# Designing a nanobody against a YfiR family protein

The target was a YfiR family protein from Catalimonadaceae, possibly a single domain of it: MLVFGFCAHAQSLDDYKQTQDQIHTIYLYNFSRYFVWPSTPQEEFVIGVMGQHSIAEEIKKMAEVKTVAGKPIIVKTYNSPQDVDPSCRIIFIPHENSFWLSEVLAVTRDKPVLVVSSKPGLGKFGSLLNFIAYQGKITFEINEDAIQNRQLKFAQQIKAIGRLL

The starting binder was a 121-residue nanobody: QVQLVESGGGLVQAGDSLRLSCAASGLTFSDRGIGWFRQAPGREREFVASIIDWVIITYGTDSVKGRFAISRDNAKNTMYLQMNSLKPEDTAVYYCAAEKDGLGIFFDVYWGQGTQVTVSS

The predicted pose of the binder on its target:
């Protein structure tokens, strides 16, 4: 597990952010593999990013070499919650854009969209998954009730590597 | 049975280079996250570098950044850690690691026995 949250080790801010983006991207790919969306086949697996953010390029790099159930992974950037396409499978909210969480949850309400945030405490505010630092490692909180209310299911691997709320 | 065997450690002077190797049997390096970790006396085991599918991740402190490079040879099922400009602070037991589950986060890991690297002033 890579260390999260340290600028004190003479790491440049840009290097630190790139490492975070890489780790978050690894997790997003795992979520795409180990969550189950209800029915409706789609020709592409859409991962949305709320706002302009460097993670979009890391996700695009992953998408060049990975698929989900044989379907291409498509990255979309949404510049406001009103731009979100509810056919999106995963929406990632970067820490810097955490103020959008409640609106993103509202516009995707009752749709099987896996909302993933990355600011401490957001699991308590309804985010389905929320990245945190725990014991010097990047992990995530799991809001089981919120996930079930969106008719999403997930494999035991997610419980093993995350933290239930 | 899975085996990870490190080699290449030793006693060196500050400024020297070493190349560590890790040969694997019982698993294939190309289908999982692989990496190097180290543990100095009295400290927790820490990440050094990894290869995970589309990305090479190196711990980004000045202490290792630009001095250490991970690579692999899929045909030999072997990975390497090239360590340049070694410093006394690099003194540690170095462990190769391979994921059991392919998740890319080193959650459940096969470990080698470790190889000692000692860097004197």
């Amino acid at each position: 597990m890579l260390v999260f949250g340290f600028c004190a080790h003479a790491q440049s801010l840009d290097d630190y952010k790139q490492t975070q983006d890489q780790i978050h991207t690894i997790y997003l790919y795992n979520f795409s593999r180990y969550f189950v969306w209800p029915s409706t086949p789609q020709e592409e697996f859409v991962i949305g990013v709320m706002g302009q953010h460097s993670i979009a390029e890391e996700i695009k790099k992953m998408a060049e070499v990975k698929t989900v159930a044989g379907k291409p992974i498509i990255v979309k950037t949404y510049n406001s919650p009103q731009d979100v396409d509810p056919s999106c499978r995963i929406i990632f909210i970067p820490h810097e854009n955490s103020f959008w969480l409640s609106e993103v949850l509202a516009v995707t309400r009752d749709k099987p969209v896996l909302v993933v945030s990355s600011k401490p405490g957001l699991g308590k505010f309804g985010s389905l998954l929320n990245f945190i630092a725990y014991q010097g490692k990047i992990t995530f909180e799991i809001n089981e009730d919120a996930i079930q209310n969106r008719q999403l299911k997930f494999a035991q691997q997610i419980k093993a590597i995350g933290r239930l709320l | 049975q899975v085996q990870l065997v490190e080699s290449g450690g030793g006693l060196v002077q500050a400024g020297d280079s070493l190349r560590l190797s890790c040969a694997a049997s019982g698993l294939t390096f190309s289908d999982r996250g692989i990496g190097w970790f180290r543990q100095a006396p009295g400290r927790e085991r820490e990440f050094v570098a990894s290869i995970i599918d589309w990305v090479i991740i190196t711990y980004g402190t000045d202490s290792v950044k630009g001095r250490f490079a991970i690579s692999r040879d899929n045909a030999k099922n072997t990975m390497y850690l090239q360590m340049n400009s070694l410093k006394p602070e690099d003194t540690a037991v170095y462990y190769c690691a391979a994921e059991k589950d392919g998740l890319g986060i080193f959650f459940d890991v096969y470990w080698g026995q470790g190889t000692q690297v000692t860097v004197s002033s």

Numbering runs sequentially along each chain and follows no antibody scheme. All structures and binding effects here were computed, not measured.

The site was mostly helical, formed chiefly by the target's stretches from Asp15 to Tyr34, Glu58 to Lys66 and Gln157 to Ile161. The binder's CDR2 loop lay against the first two, and its CDR3 loop against the first and third. Each round changed the best design so far, called the incumbent.

## Round 1: G102D

G102D in the binder's CDR3 strengthened predicted binding. The glycine had only grazed the target's Arg33. Aspartate formed a salt bridge and a backbone hydrogen bond with that arginine, and a hydrogen bond with neighboring Tyr34. A carboxylate plausibly suited this pairing of a positive charge and a hydroxyl, and the change was kept.

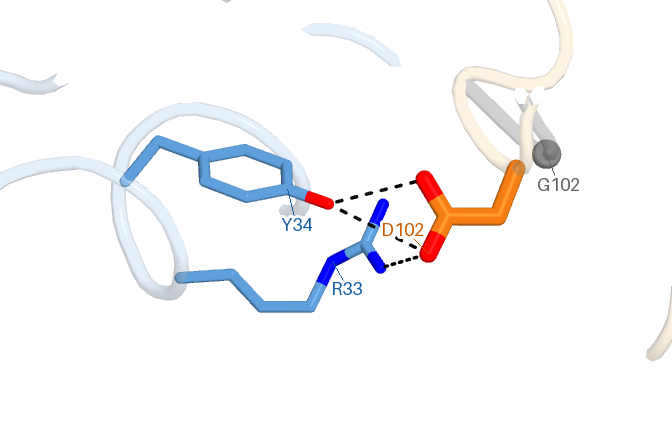
G102D beside target Arg33 and Tyr34, with the old side chain gray, the new one orange and target residues blue. Each close-up shows one of several predicted models, with close polar atoms joined by dashes; the text goes by what most predictions agree on, which may be fewer bonds.

## Round 2: D102G+I105Q

With D102G+I105Q in place, modelled binding fell sharply, and the pair was discarded. Glycine gave up the bonds to target Arg33 and Tyr34. In CDR3, Ile105 had rested against target Tyr27 and Ile161, whereas glutamine hydrogen-bonded to Tyr27, Lys137 and Ile138 in a shifted pose. The new bonds apparently could not repay the lost salt bridge and hydrophobic contact.

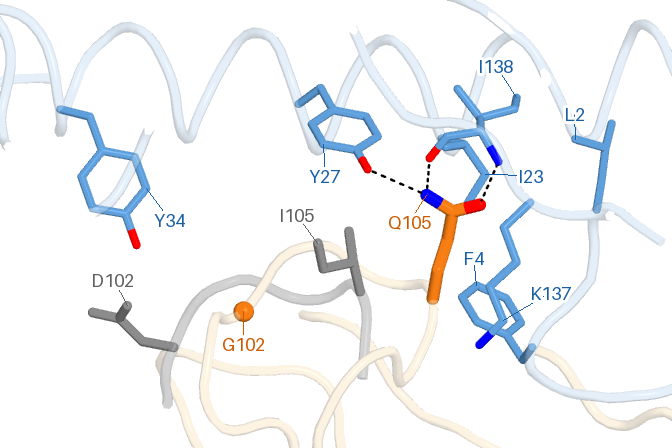
D102G+I105Q with target residues including Tyr27, Tyr34, Lys137 and Ile138.

## Round 3: F107R

Predicted affinity after F107R was about that of the incumbent, which stayed. Phe107 in CDR3 had touched target Met1, Ala160 and Ile161, while arginine only brushed the last two. The pose shifted, and binder Trp54 reached target Lys61. The phenyl ring's contacts therefore seemed dispensable.

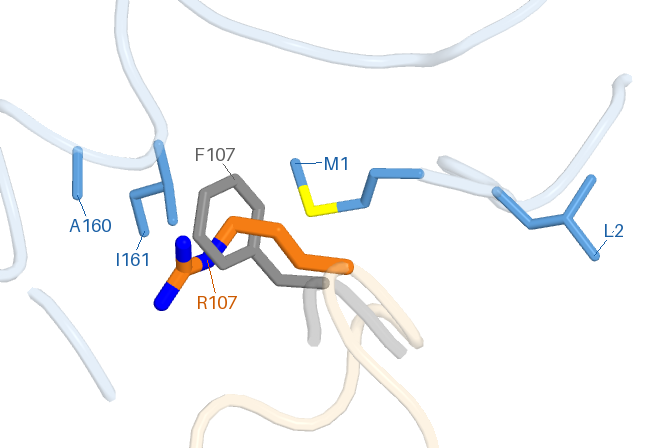
F107R near target Met1, Leu2, Ala160 and Ile161.

## Round 4: E99D+F107H

The CDR3 pair E99D+F107H strengthened computed binding and joined the incumbent. Position 99 had no lasting target contact before or after, and histidine kept only Ile161 of the phenylalanine's target partners. Binder Trp54 again reached target Lys61, but that had brought no net gain in round 3. The contacts did not explain the improvement, and neither change could be credited alone.

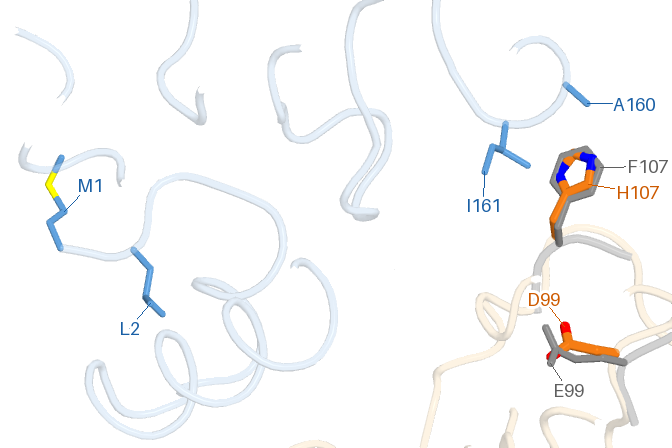
E99D+F107H with target Met1, Leu2, Ala160 and Ile161.

## Round 5: G104L+F106L

With G104L+F106L in CDR3, predicted binding rose, and both changes were carried forward. Gly104 had skimmed target Ile26, and leucine now lay against target Tyr29. Position 106 had no stable target contact as either residue. Binder Leu103 also gained target Gln157, and binder Ile105 gained target Ile26. Fuller packing along the loop was a likely cause, although the two changes were not tested separately.

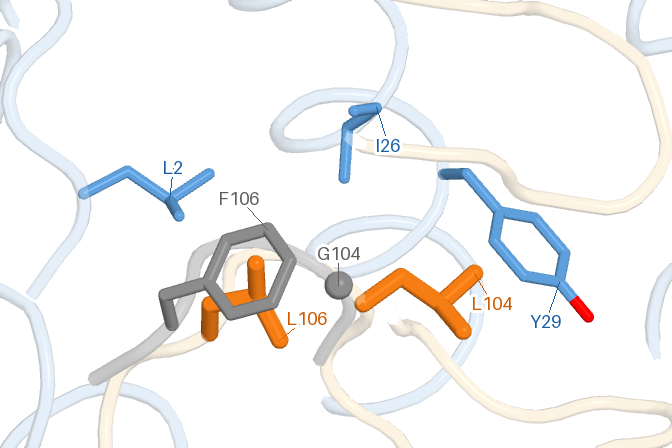
G104L+F106L with target Leu2, Ile26 and Tyr29.

## Round 6: D102G+D108E

Expected affinity after D102G+D108E was lower than the incumbent's, so neither was kept. Position 108 in CDR3 held no steady contact with either acid. Gly102 retained the backbone hydrogen bond to target Arg33 but lost the salt bridge and the contacts with Tyr34. Together with round 1, this pointed to the aspartate side chain as the useful part.

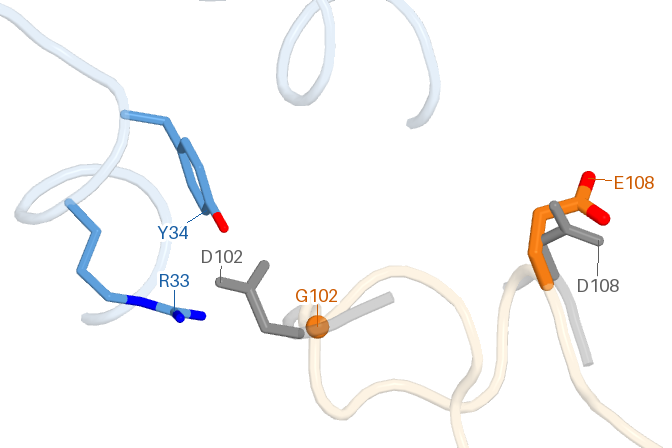
D102G+D108E with target Arg33 and Tyr34.

## Round 7: W54F+D102S

W54F+D102S, spanning both loops, greatly weakened modelled binding and was dropped. Trp54 in CDR2 had nestled among target Thr25, Ile26, Tyr29, Lys61, Met62, Val65 and Lys66. The smaller phenylalanine no longer reached Thr25 or Lys61. Uncharged Ser102, like glycine, kept only the backbone bond to target Arg33. The loss exceeded that of round 6, suggesting that the smaller ring added a cost of its own.

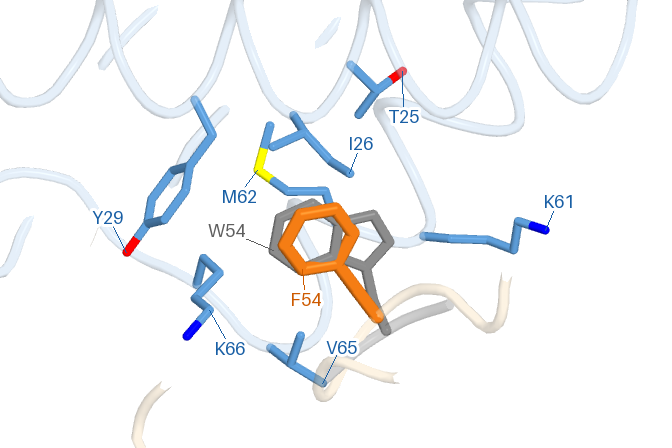
W54F among target Thr25, Ile26, Tyr29, Lys61, Met62, Val65 and Lys66.

## Round 8: I52W+I105W

With I52W+I105W in place, computed binding fell steeply, and the incumbent stood. Both binder isoleucines had touched target Ile26, and Ile105 also met Tyr27 and Ile161. The variant could not be placed reliably on the target, so its contacts were unknown. Two bulky indoles may have overcrowded this helix face.

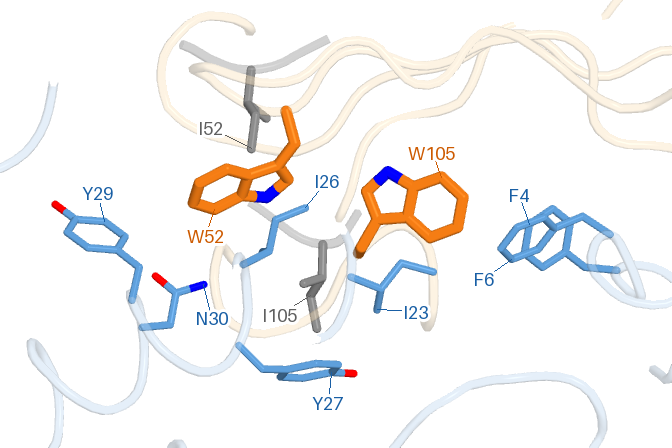
I52W+I105W with target residues including Ile23, Ile26, Tyr27 and Tyr29.

## Round 9: L103V

Predicted affinity after L103V was far below the incumbent's, and leucine stayed. In CDR3, Leu103 had fitted among target Asn30, Tyr34, Gln157 and Ile161. Valine preserved the backbone hydrogen bond to Asn30 but lost Tyr34 and Ile161, and binder Asp102 also stopped packing against Tyr34. Valine is hydrophobic but a carbon shorter, so reach appeared to matter here.

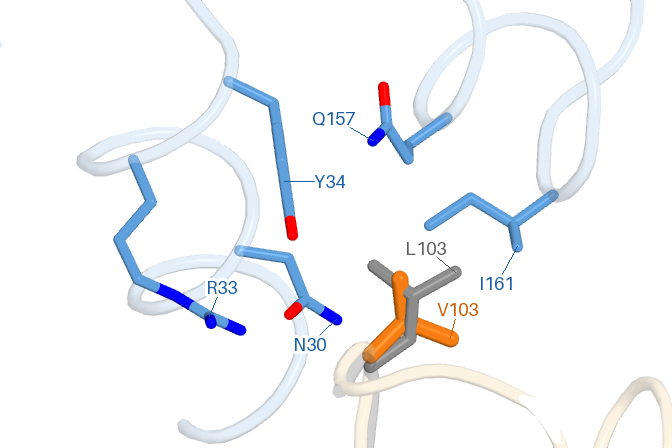
L103V among target Asn30, Arg33, Tyr34, Gln157 and Ile161.

## Round 10: I52F+L103I

I52F+L103I in the binder weakened predicted binding severely and was set aside. Phe52 touched target Ile26, as isoleucine had. Ile103 reached target Tyr34, Gln157 and Ile161 but lost Asn30, including the backbone hydrogen bond. Like valine, isoleucine branches next to the backbone, which may fit poorly here, though the larger residue at 52 could have shared the blame.

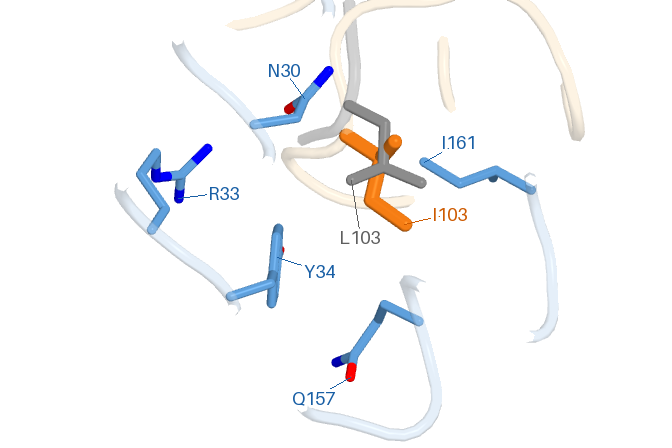
L103I among target Asn30, Arg33, Tyr34, Gln157 and Ile161.

## Round 11: D53G+I57F

With D53G+I57F in CDR2, modelled binding fell, and the incumbent remained. Ile57 had touched only target Gln22, and phenylalanine added Phe4, Ile23 and Ile26. Glycine, however, erased the salt bridge from Asp53 to target Lys66, and binder Ile105 lost target Ile26. The wider hydrophobic contact seemingly did not offset those losses.

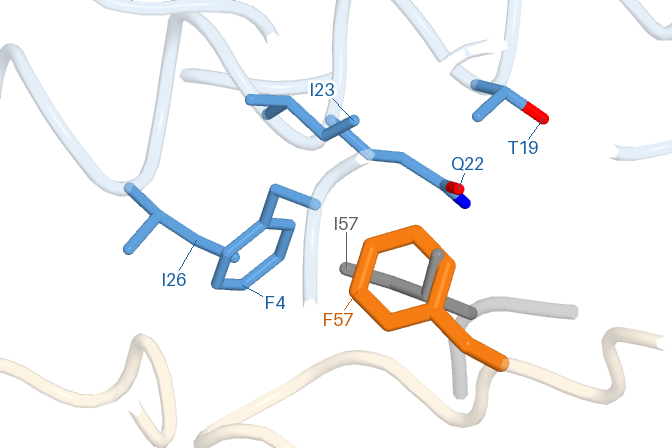
I57F near target Phe4, Thr19, Gln22, Ile23 and Ile26.

## Round 12: L106A

Computed affinity after L106A was greatly diminished, so leucine was retained. Neither residue held a steady target contact, yet the pose moved. Binder Val55 and Ile57 left target Gln22, and binder Ile56 met it instead. Leu106 may have supported the shape of the binding loops, something target contacts alone could not show.

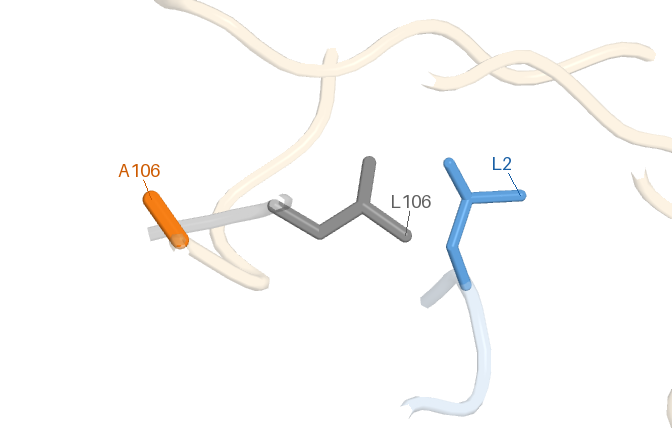
L106A near target Leu2.

## Round 13: I52Y+D53Q

The CDR2 pair I52Y+D53Q weakened expected binding and was not adopted. Tyrosine left the isoleucine's partner, target Ile26, and hydrogen-bonded to target Lys66. Gln53 replaced the salt bridge to that lysine with a hydrogen bond, and binder Ile105 also lost Ile26. Neutral polar bonds seemed a poor trade for a charge pair and hydrophobic cover.

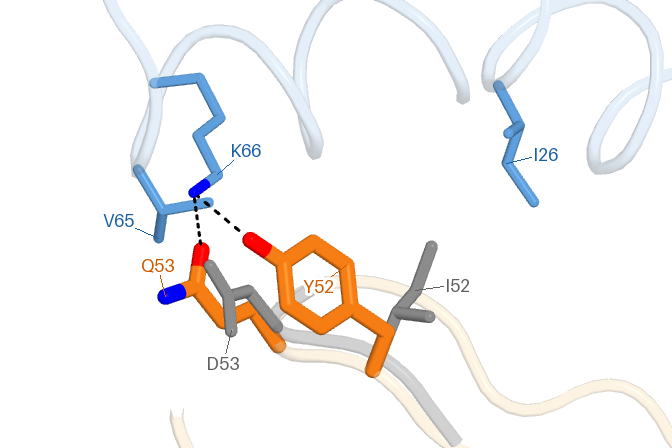
I52Y+D53Q with target Ile26, Val65 and Lys66.

## Round 14: I56T+L106G

With I56T+L106G in place, predicted binding dropped sharply, and both were discarded. Threonine lost the faint contact between binder Ile56 and target Gln22. Gly106, unlike leucine, brushed target Met1 to Phe4, while binder Leu103 lost target Gln157. The result echoed round 12 and fitted a need for bulk at 106, though I56T may have contributed.

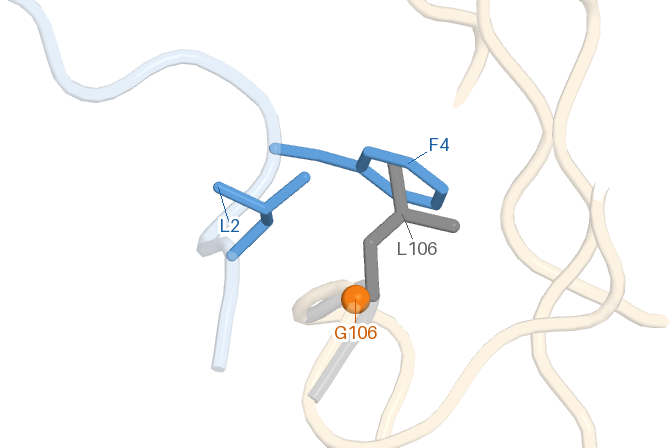
L106G near target Leu2 and Phe4.

## Round 15: W54T

Modelled affinity after W54T was far lower than the incumbent's, and tryptophan stayed. Threonine held none of its contacts. The pose shifted, and the packing of binder Asp53 against target Lys66, and of Val55 and Ile57 against target Gln22, disappeared too. By bridging two target helices, the large indole had probably anchored CDR2.

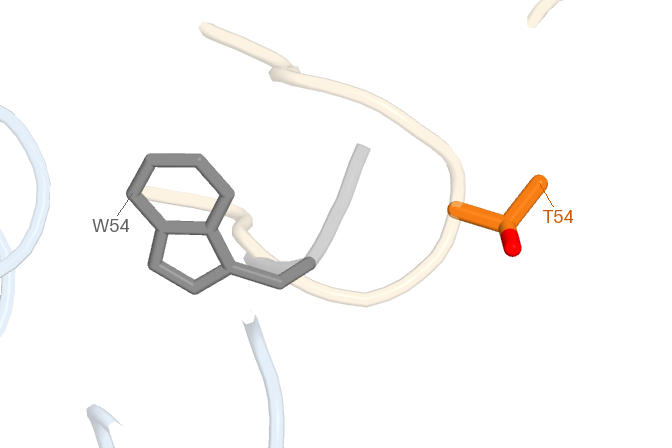
W54T, with the old binder laid onto the new pose and no target residue near enough to draw.

## The final design

The best design was the incumbent from round 5, carrying E99D+G102D+G104L+F106L+F107H. It was predicted to bind far better than the start, and its interface was modelled with confidence.

Its sequence was: QVQLVESGGGLVQAGDSLRLSCAASGLTFSDRGIGWFRQAPGREREFVASIIDWVIITYGTDSVKGRFAISRDNAKNTMYLQMNSLKPEDTAVYYCAADKDDLLILHDVYWGQGTQVTVSS

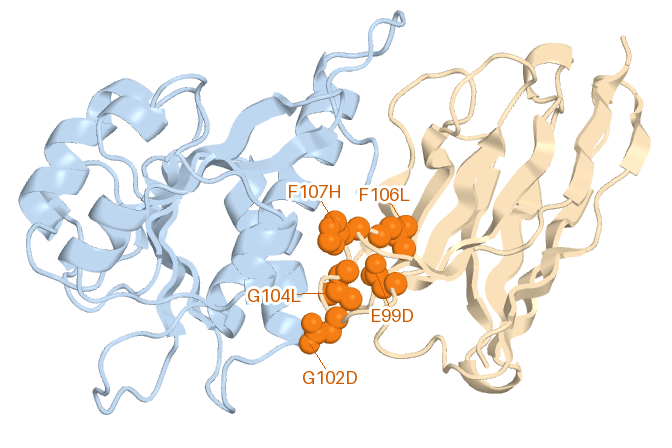
The final complex, with the target pale blue, the binder pale orange and side chains that differ from the start as orange spheres.

## What this target wants from a binder

The predictions most clearly favored three binder residues: tryptophan at 54 between the target helices bearing Tyr29 and Met62, aspartate at 102 facing target Arg33 and Tyr34, and leucine at 103 spanning target Asn30, Tyr34 and Ile161. They also favored a bulky hydrophobic residue at 106, despite its lack of steady target contact.

Paired changes gave less certain support for aspartate at 53 opposite target Lys66, isoleucines at 52 and 105 around target Ile26, and leucine at 104 against target Tyr29. Position 107 appeared tolerant.

The predictions argued against shrinking 54 or 106, putting valine or isoleucine at 103, and removing the acid at 102. Designs with an aromatic at 52, a neutral residue at 53, or glutamine or tryptophan at 105 also fared worse, although each carried a second change.